Interface mutations in a nanobody against a PIN domain protein

The target is a PIN domain protein: MDREETYLLDANVFIEAARRYYAFDIAPPFWKALSEFAEKGKLISIDRVKNELLRGKDELSKWAKGSFFEWFKSTDDDFILTSYRRVIEWAENHSQFTQEAKKEFYDAENADAWLVAYALSNRNIIVTHEVYKPDVKKEIPIPNICRDFRIEYIDTFEMLRRLNFKFK

The starting nanobody, numbered sequentially rather than by an antibody scheme: QLQLVESGGGLVQAGGSMRLSCAASGTLIIEIIGWHRQAPGKQRELVARILDDDIKYDDSVKGRFTISRDNTKNTVYLQMNSLKVEDTAVYYCAALAYPPSNPYDAQLYWGQGTQVTVSS

Predicted structure:
């Protein structure tokens, strides 16, 4: 029995869309579609991503408090916390990244490790505009984590194709 | 590979009791094991879990449900007492487990679920 895939959106999906790809004044249908797909159980994000978006005082923050608010899922679950500790342990033992990058990654308000932990626990496909970077040292990109944990990741454009979304 | 097989669900009247079983088989090391439930139209939620020797319950079932483990049978039980209509859900056994050779190859495994229906 196949389960329906649920996409788990990284903060940069919302931020890059709002600032570059699908600005609210240029592409309102994108933002309406996100809320509609979420209502159908197709996509979600997490509470810690919400917290990042709410630090802004812009139209994205208002949207996140509005029609999408219910779809930022809680990370307060011991299976998720156990997965989170495993992601942190992975970063501690990984030789690619600087101690500064690791320290920023360990910050509990940094959503990246929690997003991966949520996906481990809930079998989500992560949606992110980050790319795999085998030589980067000053940051820990989500795709680098996903590869080691065998978590599928795609970008926003691939998500929209899989959801059969079209601008009209 | 880890396989989780639930049993023991069914129909019960409110105030009644039911015991669920989850038989685990395979060669993986289980780090955390427990029960989630999903009522129609709601998100799956944690009910109870065992992490090493630490046991935790959701507040809604505390005092009514008891999780236990029989290591000789590699089986985890959920004893559900004083059942309420609100406990009606599909109950899933879940485990986070990894092979001894690679702890980073941890995965969350789910059973197929067993229906619990509490009638008034």
């Amino acid at each position: 029995m196949d389960r329906e895939e649920t996409y788990l959106l990284d903060a940069n999906v919302f931020i890059e869309a709002a600032r570059r790809y699908y600005a609210f004044d240029i592409a309102p249908p994108f933002w309406k579609a996100l809320s509609e797909f979420a209502e159908k159980g197709k996509l979600i994000s997490i509470d810690r991503v919400k917290n990042e978006l709410l630090r802004g005082k812009d139209e994205l923050s208002k949207w996140a408090k509005g029609s999408f608010f219910e779809w930022f899922k809680s990370t307060d679950d011991d299976f998720i916390l156990t997965s989170y500790r495993r992601v942190i342990e992975w970063a501690e033992n990984h030789s690619q990244f600087t101690q500064e990058a690791k320290k920023e990654f360990y910050d509990a308000e940094n959503a990246d490790a929690w997003l991966v932990a949520y996906a481990l626990s809930n079998r989500n496909i992560i949606v992110t505009h980050e790319v795999y970077k085998p030589d980067v040292k000053k940051e820990i990109p989500i795709p680098n984590i996903c590869r080691d944990f065998r978590i599928e990741y795609i970008d926003t454009f691939e998500m929209l194709r899989r959801l059969n979304f079209k601008f009209k | 590979q880890l396989q989780l097989v639930e049993s023991g669900g069914g129909l019960v009247q409110a105030g009644g009791s039911m015991r669920l079983s989850c038989a685990a088989s395979g060669t993986l090391i289980i780090e955390i094991i427990g029960w989630h439930r999903q009522a129609p139209g709601k998100q799956r939620e944690l009910v109870a879990r065992i992490l090493d020797d630490d046991i935790k319950y959701d507040d809604s079932v505390k005092g009514r449900f008891t999780i236990s483990r029989d290591n000789t049978k590699n089986t985890v039980y959920l004893q559900m007492n004083s059942l309420k209509v609100e406990d009606t859900a599909v109950y899933y056994c879940a485990a986070l487990a990894y092979p001894p050779s690679n702890p980073y190859d941890a995965q969350l495994y789910w059973g197929q679920g067993t229906q619990v229906t509490v009638s008034s």

All structures and changes in binding described here are computed predictions, and none has been checked by experiment.

The first variant combines L96F and Q107R in CDR3. L96 rests against target T82, while Q107 has no steady partner. The pair is predicted to be helpful and becomes the baseline. F96 reaches both T82 and S83 on the target helix, and R107 sits near the like charge of target R123. Binder I32 picks up target T82, and binder Y104 gains a contact with target R86 as binder A106 largely loses its own. The ring's broader coverage of the helix is a plausible reason, though neither mutation is tested alone.

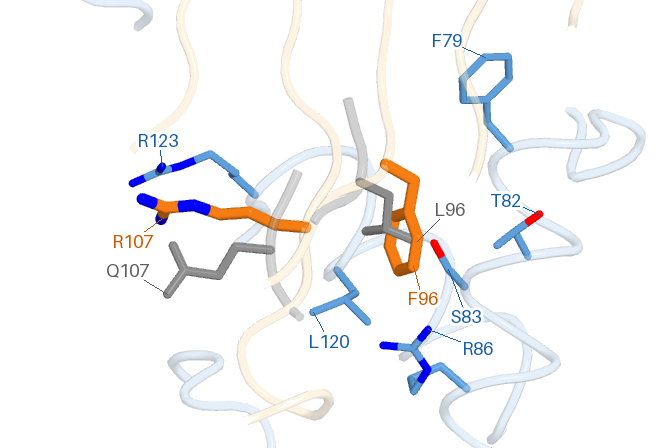
L96F and Q107R near target T82, S83 and R123, with old side chains gray, new ones orange and target residues blue. These views use one predicted model apiece and draw its polar contacts as dashes; only those that persist from model to model count as bonds in the text.

Next come R49Y and F96V. R49, in CDR2, forms a salt bridge with target D78 and lies against F79, while F96 covers target T82 and S83. This variant ranks far lower, with no reliable placement on the target. Tyrosine cannot supply the charge and valine offers much less surface, so either could contribute.

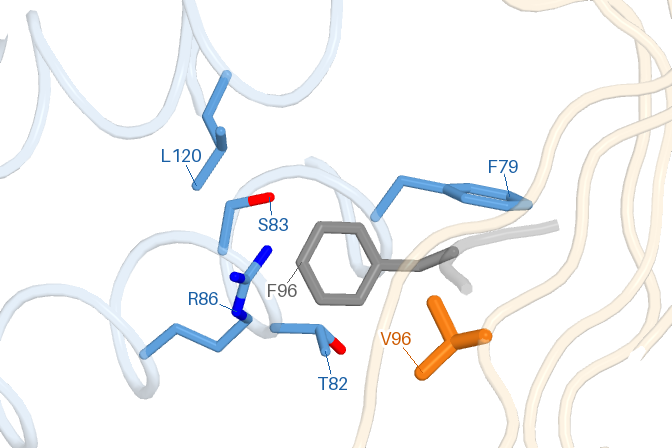
F96V beside target T82, S83 and R86.

A94F and F96Q alter the alanine touching target F79 and the ring over target T82 and S83. The result is predicted to bind much worse, and its contacts cannot be assigned. A phenylalanine may not fit where the alanine sits, and flexible, polar glutamine is probably a poor substitute for a flat ring.

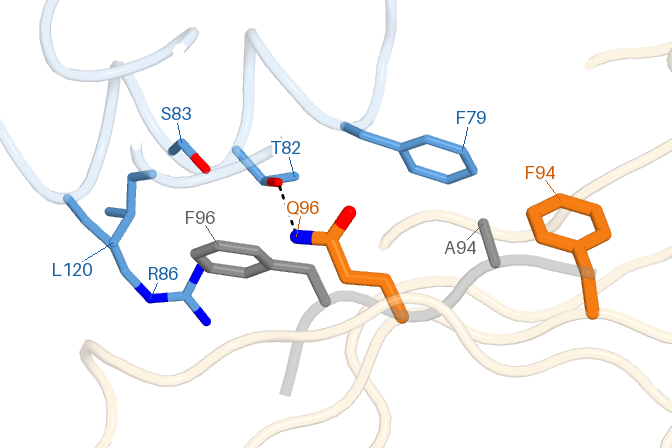
A94F and F96Q with target F79, T82 and S83.

I32V is paired with Y98D. I32, in CDR1, nestles against target D78, F79 and T82, and Y98 leans on target R86. The combination is predicted to be very damaging, leaving no credible binding geometry. Aspartate near an arginine looks attractive on paper, but both mutations shrink a side chain, and the lost packing may outweigh any charge attraction.

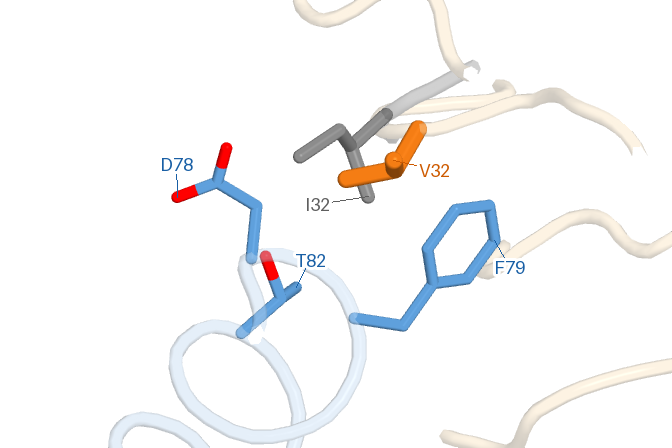
I32V against target D78, F79 and T82.

With A106Q and R107Y, the mutations fall on an alanine grazing target R86 and L120 and an arginine near target R123. They are expected to hurt badly, and the complex is too uncertain to read. Removing a like-charge pairing should cost little in itself, so the shape of either new side chain may be the trouble.

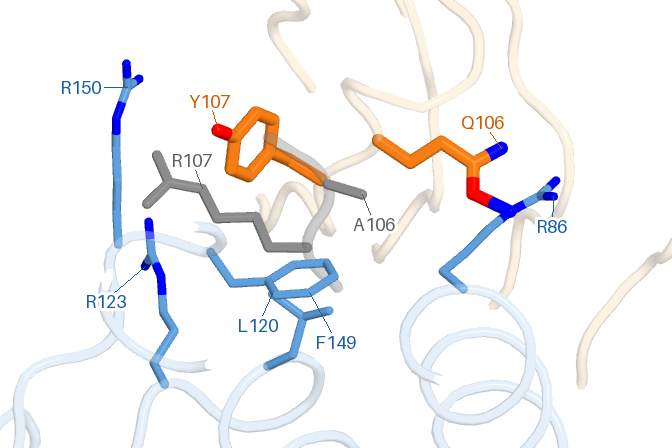
A106Q and R107Y among target R86, L120 and R123.

D52G and P103Y follow. D52, in CDR2, has no consistent target contact, and P103 hydrogen bonds to target R86 through its backbone. This variant ranks higher, and both mutations are carried forward. Y103 keeps the backbone bond and adds hydrogen bonds and packing with target R86 and E89. Tyrosine suits such long, charged neighbors, offering a ring for their stems and a hydroxyl for their tips. G52 still has no partner, so Y103 is the likelier contributor, although an effect of glycine on the loop is possible.

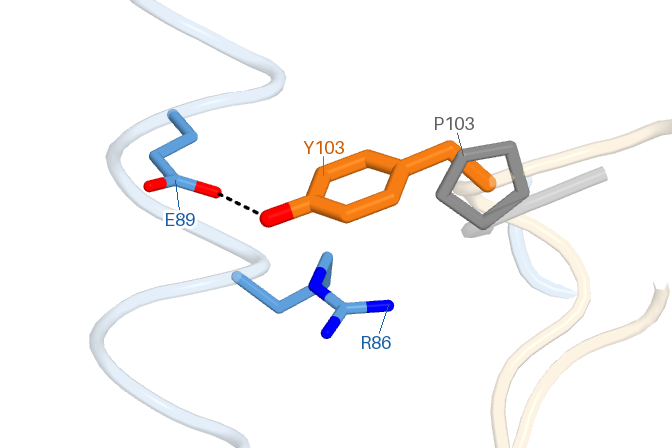
P103Y beside target R86 and E89.

Another variant joins I32P to Y104F. I32 contacts target D78, F79 and T82, while Y104 lies against target R86, W90 and F149 and hydrogen bonds to N93. Predicted binding is far worse, and no dependable pose emerges. Phenylalanine removes only the hydroxyl, whereas proline changes the packing and constrains the CDR1 backbone, making it the stronger suspect.

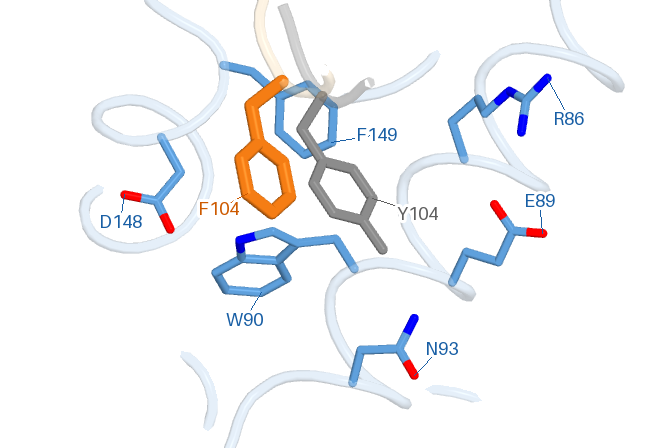
Y104F among target R86, W90, N93 and F149.

G34P and R49S replace a glycine that skims target F79 and the arginine paired with target D78. Together they are predicted to be very harmful. There is no trustworthy complex to inspect, but proline may distort the backbone beside target F79, and the missing salt bridge could add to the cost.

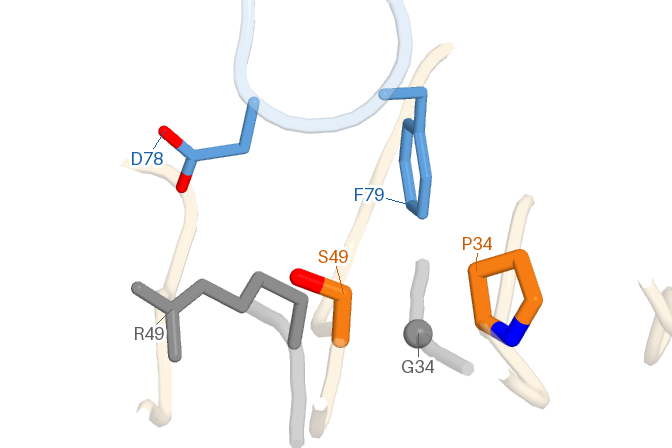
G34P and R49S near target D78 and F79.

Y103R and R107D both change charge. Y103 hydrogen bonds to target R86 and E89, and R107 neighbors target R123. The pair is predicted to be tolerated, ranking about level, so the baseline stays. R103 forms a salt bridge with target E89, and D107 forms one with target R123. However, R103 also brings a positive charge close to target R86. That repulsion, plus the cost of stripping water from charged groups, may cancel the gains.

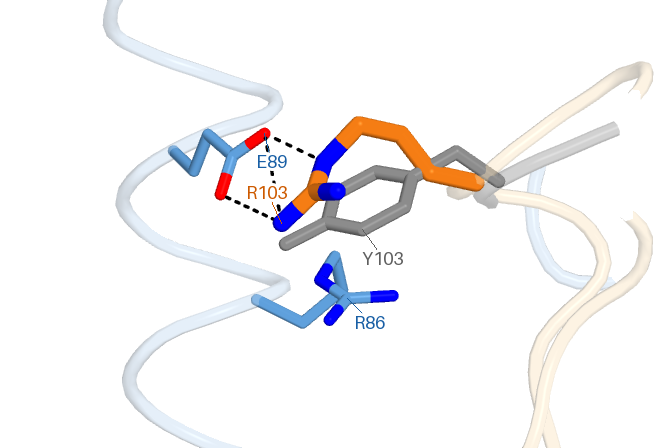
Y103R with target R86 and E89.

I32K and R49E act on one patch, where I32 touches target D78, F79 and T82 and R49 pairs with target D78. The variant ranks far below the baseline and cannot be placed with confidence. Glutamate would face another acid, and lysine would put a charge against an aromatic ring, both plausible penalties.

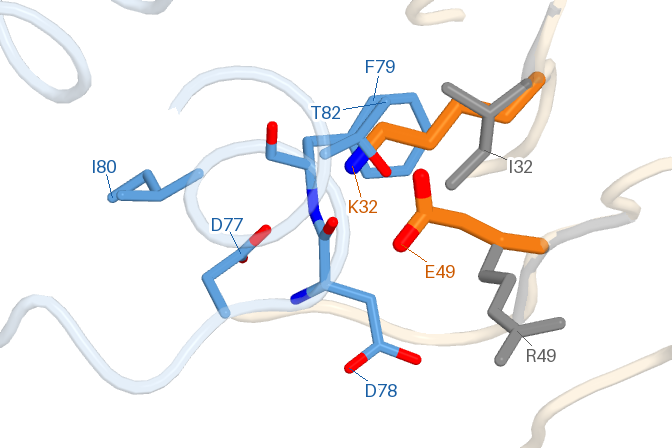
I32K and R49E laid onto the baseline pose, near target D78, F79 and T82.

R49T and R107G remove two arginines, one engaging target D78 and F79 and the other near target R123. This is predicted to be advantageous and sets a new baseline. The pose shifts, with T49 just brushing target F79 and G107 just brushing target R86. In the framework, G41 gains a backbone hydrogen bond to target E4, Q43 meets target I44, and R44 approaches the like charge of target R123. Binder H36, L46 and F96 lose their contacts with target D77, F79 and L120, respectively. These trades do not clearly explain the gain, but the salt bridge from position 49 is evidently dispensable in this modelled pose.

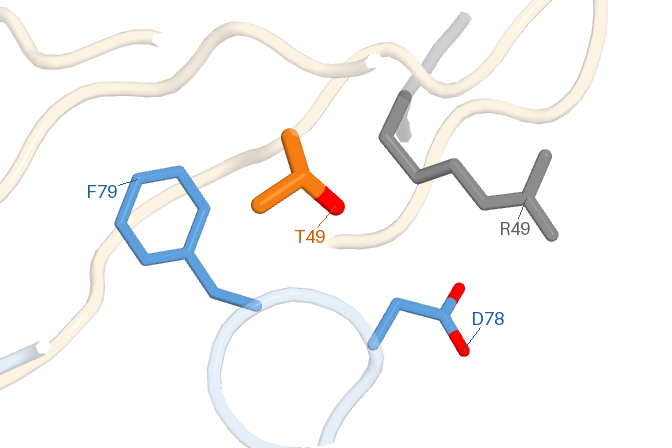
R49T beside target D78 and F79.

Y104T and A106G trim CDR3. Y104 now rests on target W90, H94 and D148, while A106 touches target L120 and F149 and bonds to R86 through its backbone. The mutations are expected to hurt greatly, and no clear pose remains. Likely costs are the loss of a ring against target W90 and a looser loop around the glycine.

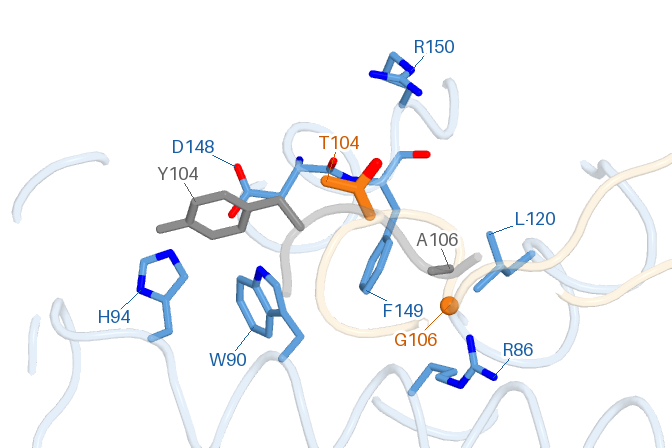
Y104T and A106G laid onto the baseline pose, with target W90, H94, L120 and F149.

I32D and L108M involve two neighbors of target F79, with I32 also touching target D78 and T82 and L108 also touching target L120. The variant is predicted to bind far worse, with its position unresolved. Methionine is a fairly conservative swap, so suspicion falls more on the aspartate, which replaces hydrophobic surface with a negative charge near target D78.

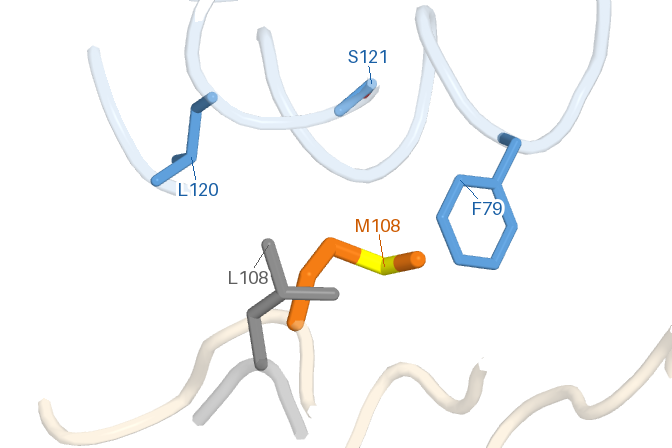
L108M laid onto the baseline pose, beside target F79, L120 and S121.

Y98W comes with L108V. Y98 now makes only glancing contact with target R86, and L108 sits against target F79 and L120. The ranking falls sharply, and no convincing complex forms in the prediction. Tryptophan may be too bulky for the loop, or valine may give up leucine's reach with nothing in return.

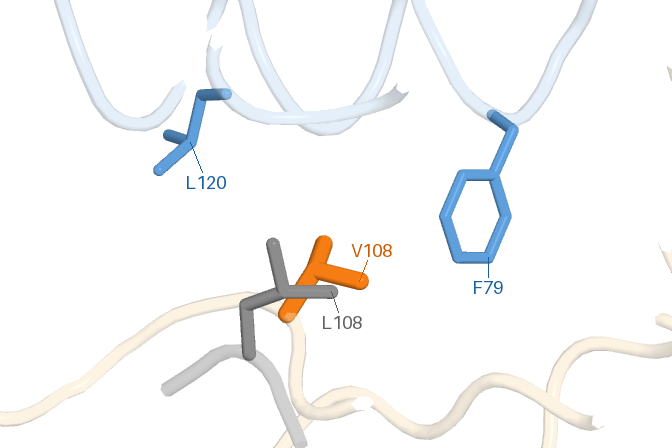
L108V laid onto the baseline pose, near target F79 and L120.

A95G and A106W change an alanine that scarcely reaches target F79 and one tucked against target R86, L120 and F149. They are predicted to be strongly damaging, with no settled interface. Glycine may loosen the base of CDR3, and tryptophan probably lacks room. Variants with glutamine, glycine and tryptophan at 106 all rank far lower, suggesting that alanine fits, though each carries a second mutation.

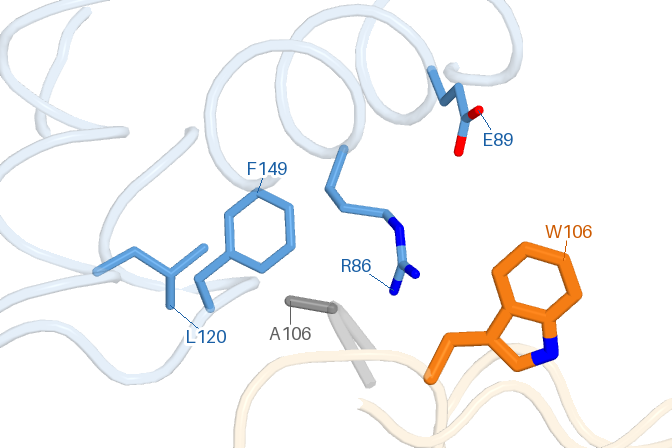
A106W laid onto the baseline pose, among target R86, L120 and F149.

G107R and L108T replace the glycine grazing target R86 and the leucine on target F79 and L120. This variant is predicted to bind better and takes over as the baseline. The pose shifts again. R107 lies along target L120 and hydrogen bonds to the backbone of F149, while T108 contacts target F79 and S121 and makes a backbone-to-backbone bond with L120. The framework contacts gained in the previous shift disappear, and binder H36 and R44 hydrogen bond to target D77 and N122, respectively, as binder L46 meets target D78. Threonine is close to valine in size, so its polarity, the accompanying arginine or the retained Y98 may separate this result from that of the L108V variant.

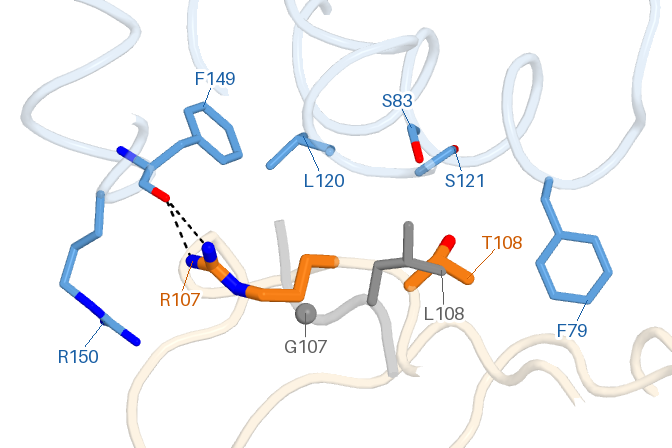
G107R and L108T, with the old binder laid onto the new pose, near target F79, L120, S121 and F149.

T49R is combined with Y104F. T49 currently touches target F79, and Y104 contacts target R86, W90 and F149 with a hydrogen bond to N93. The pair is predicted to be helpful, and both are kept. R49 restores the salt bridge to target D78, F104 fits against target R86, E89, W90 and N93, and binder Q43 gains a hydrogen bond to the backbone of target S74. The recovered charge pair may supply the gain. The hydroxyl at 104 appears unnecessary here, which supports blaming proline in the earlier I32P and Y104F variant.

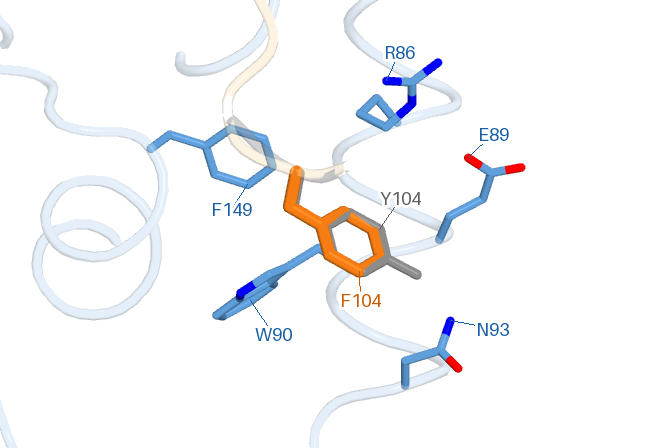
Y104F with target R86, E89, W90 and N93.

E31D and D105N modify two acids, which form salt bridges with target R86 and R150, respectively. The variant ranks far lower and has no reliable pose. Although both swaps look conservative, aspartate may fall short of its partner and asparagine has no charge, so both bridges could be lost.

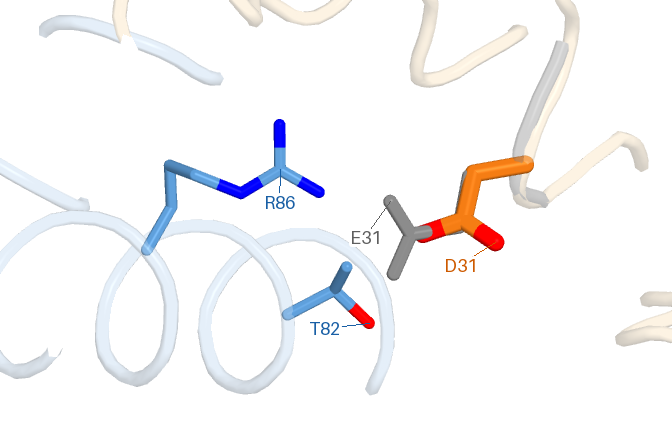
E31D laid onto the baseline pose, near target T82 and R86.

The best design overall is the baseline reached with T49R and Y104F: QLQLVESGGGLVQAGGSMRLSCAASGTLIIEIIGWHRQAPGKQRELVARILGDDIKYDDSVKGRFTISRDNTKNTVYLQMNSLKVEDTAVYYCAAFAYPPSNYFDARTYWGQGTQVTVSS

It differs from the start by D52G, L96F, P103Y, Y104F, Q107R and L108T, and is predicted to bind far better, with a confidently modelled interface.

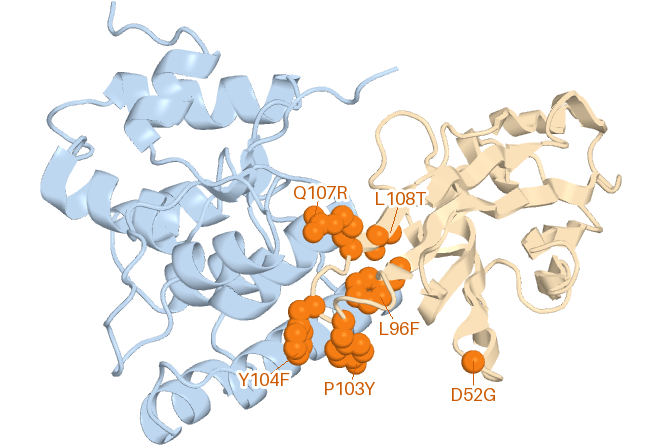
The final complex, with the target pale blue, the binder pale orange and side chains that differ from the start as orange spheres.

The predictions favor a binder that surrounds target F79 with I32, H36, L46, a small A94 and T108, and covers target T82 and S83 with an aromatic ring at 96. Further along that helix, target R86, E89 and W90 suit aromatic residues at binder 98, 103 and 104. Complementary charges flank this packing, with binder R49 and K56 at target D78, binder E31 at target R86 and binder D105 at target R150. Alanine at 106, followed by R107 and T108, appears to let CDR3 lie close to target L120, S121 and F149 and bond to the target backbone.

Since the mutations come in pairs, the warnings for individual positions are inferences. The predictions disfavor charge or proline at binder 32, proline at 34, bulk at 94 or 106, loss of the rings at 96, 98 or 104, and weakening of the acidic contacts at 31 and 105. Extra salt bridges at 103 and 107 bring no predicted advantage together, so a new charge pair is worth weighing against its neighbors and the side chain it replaces.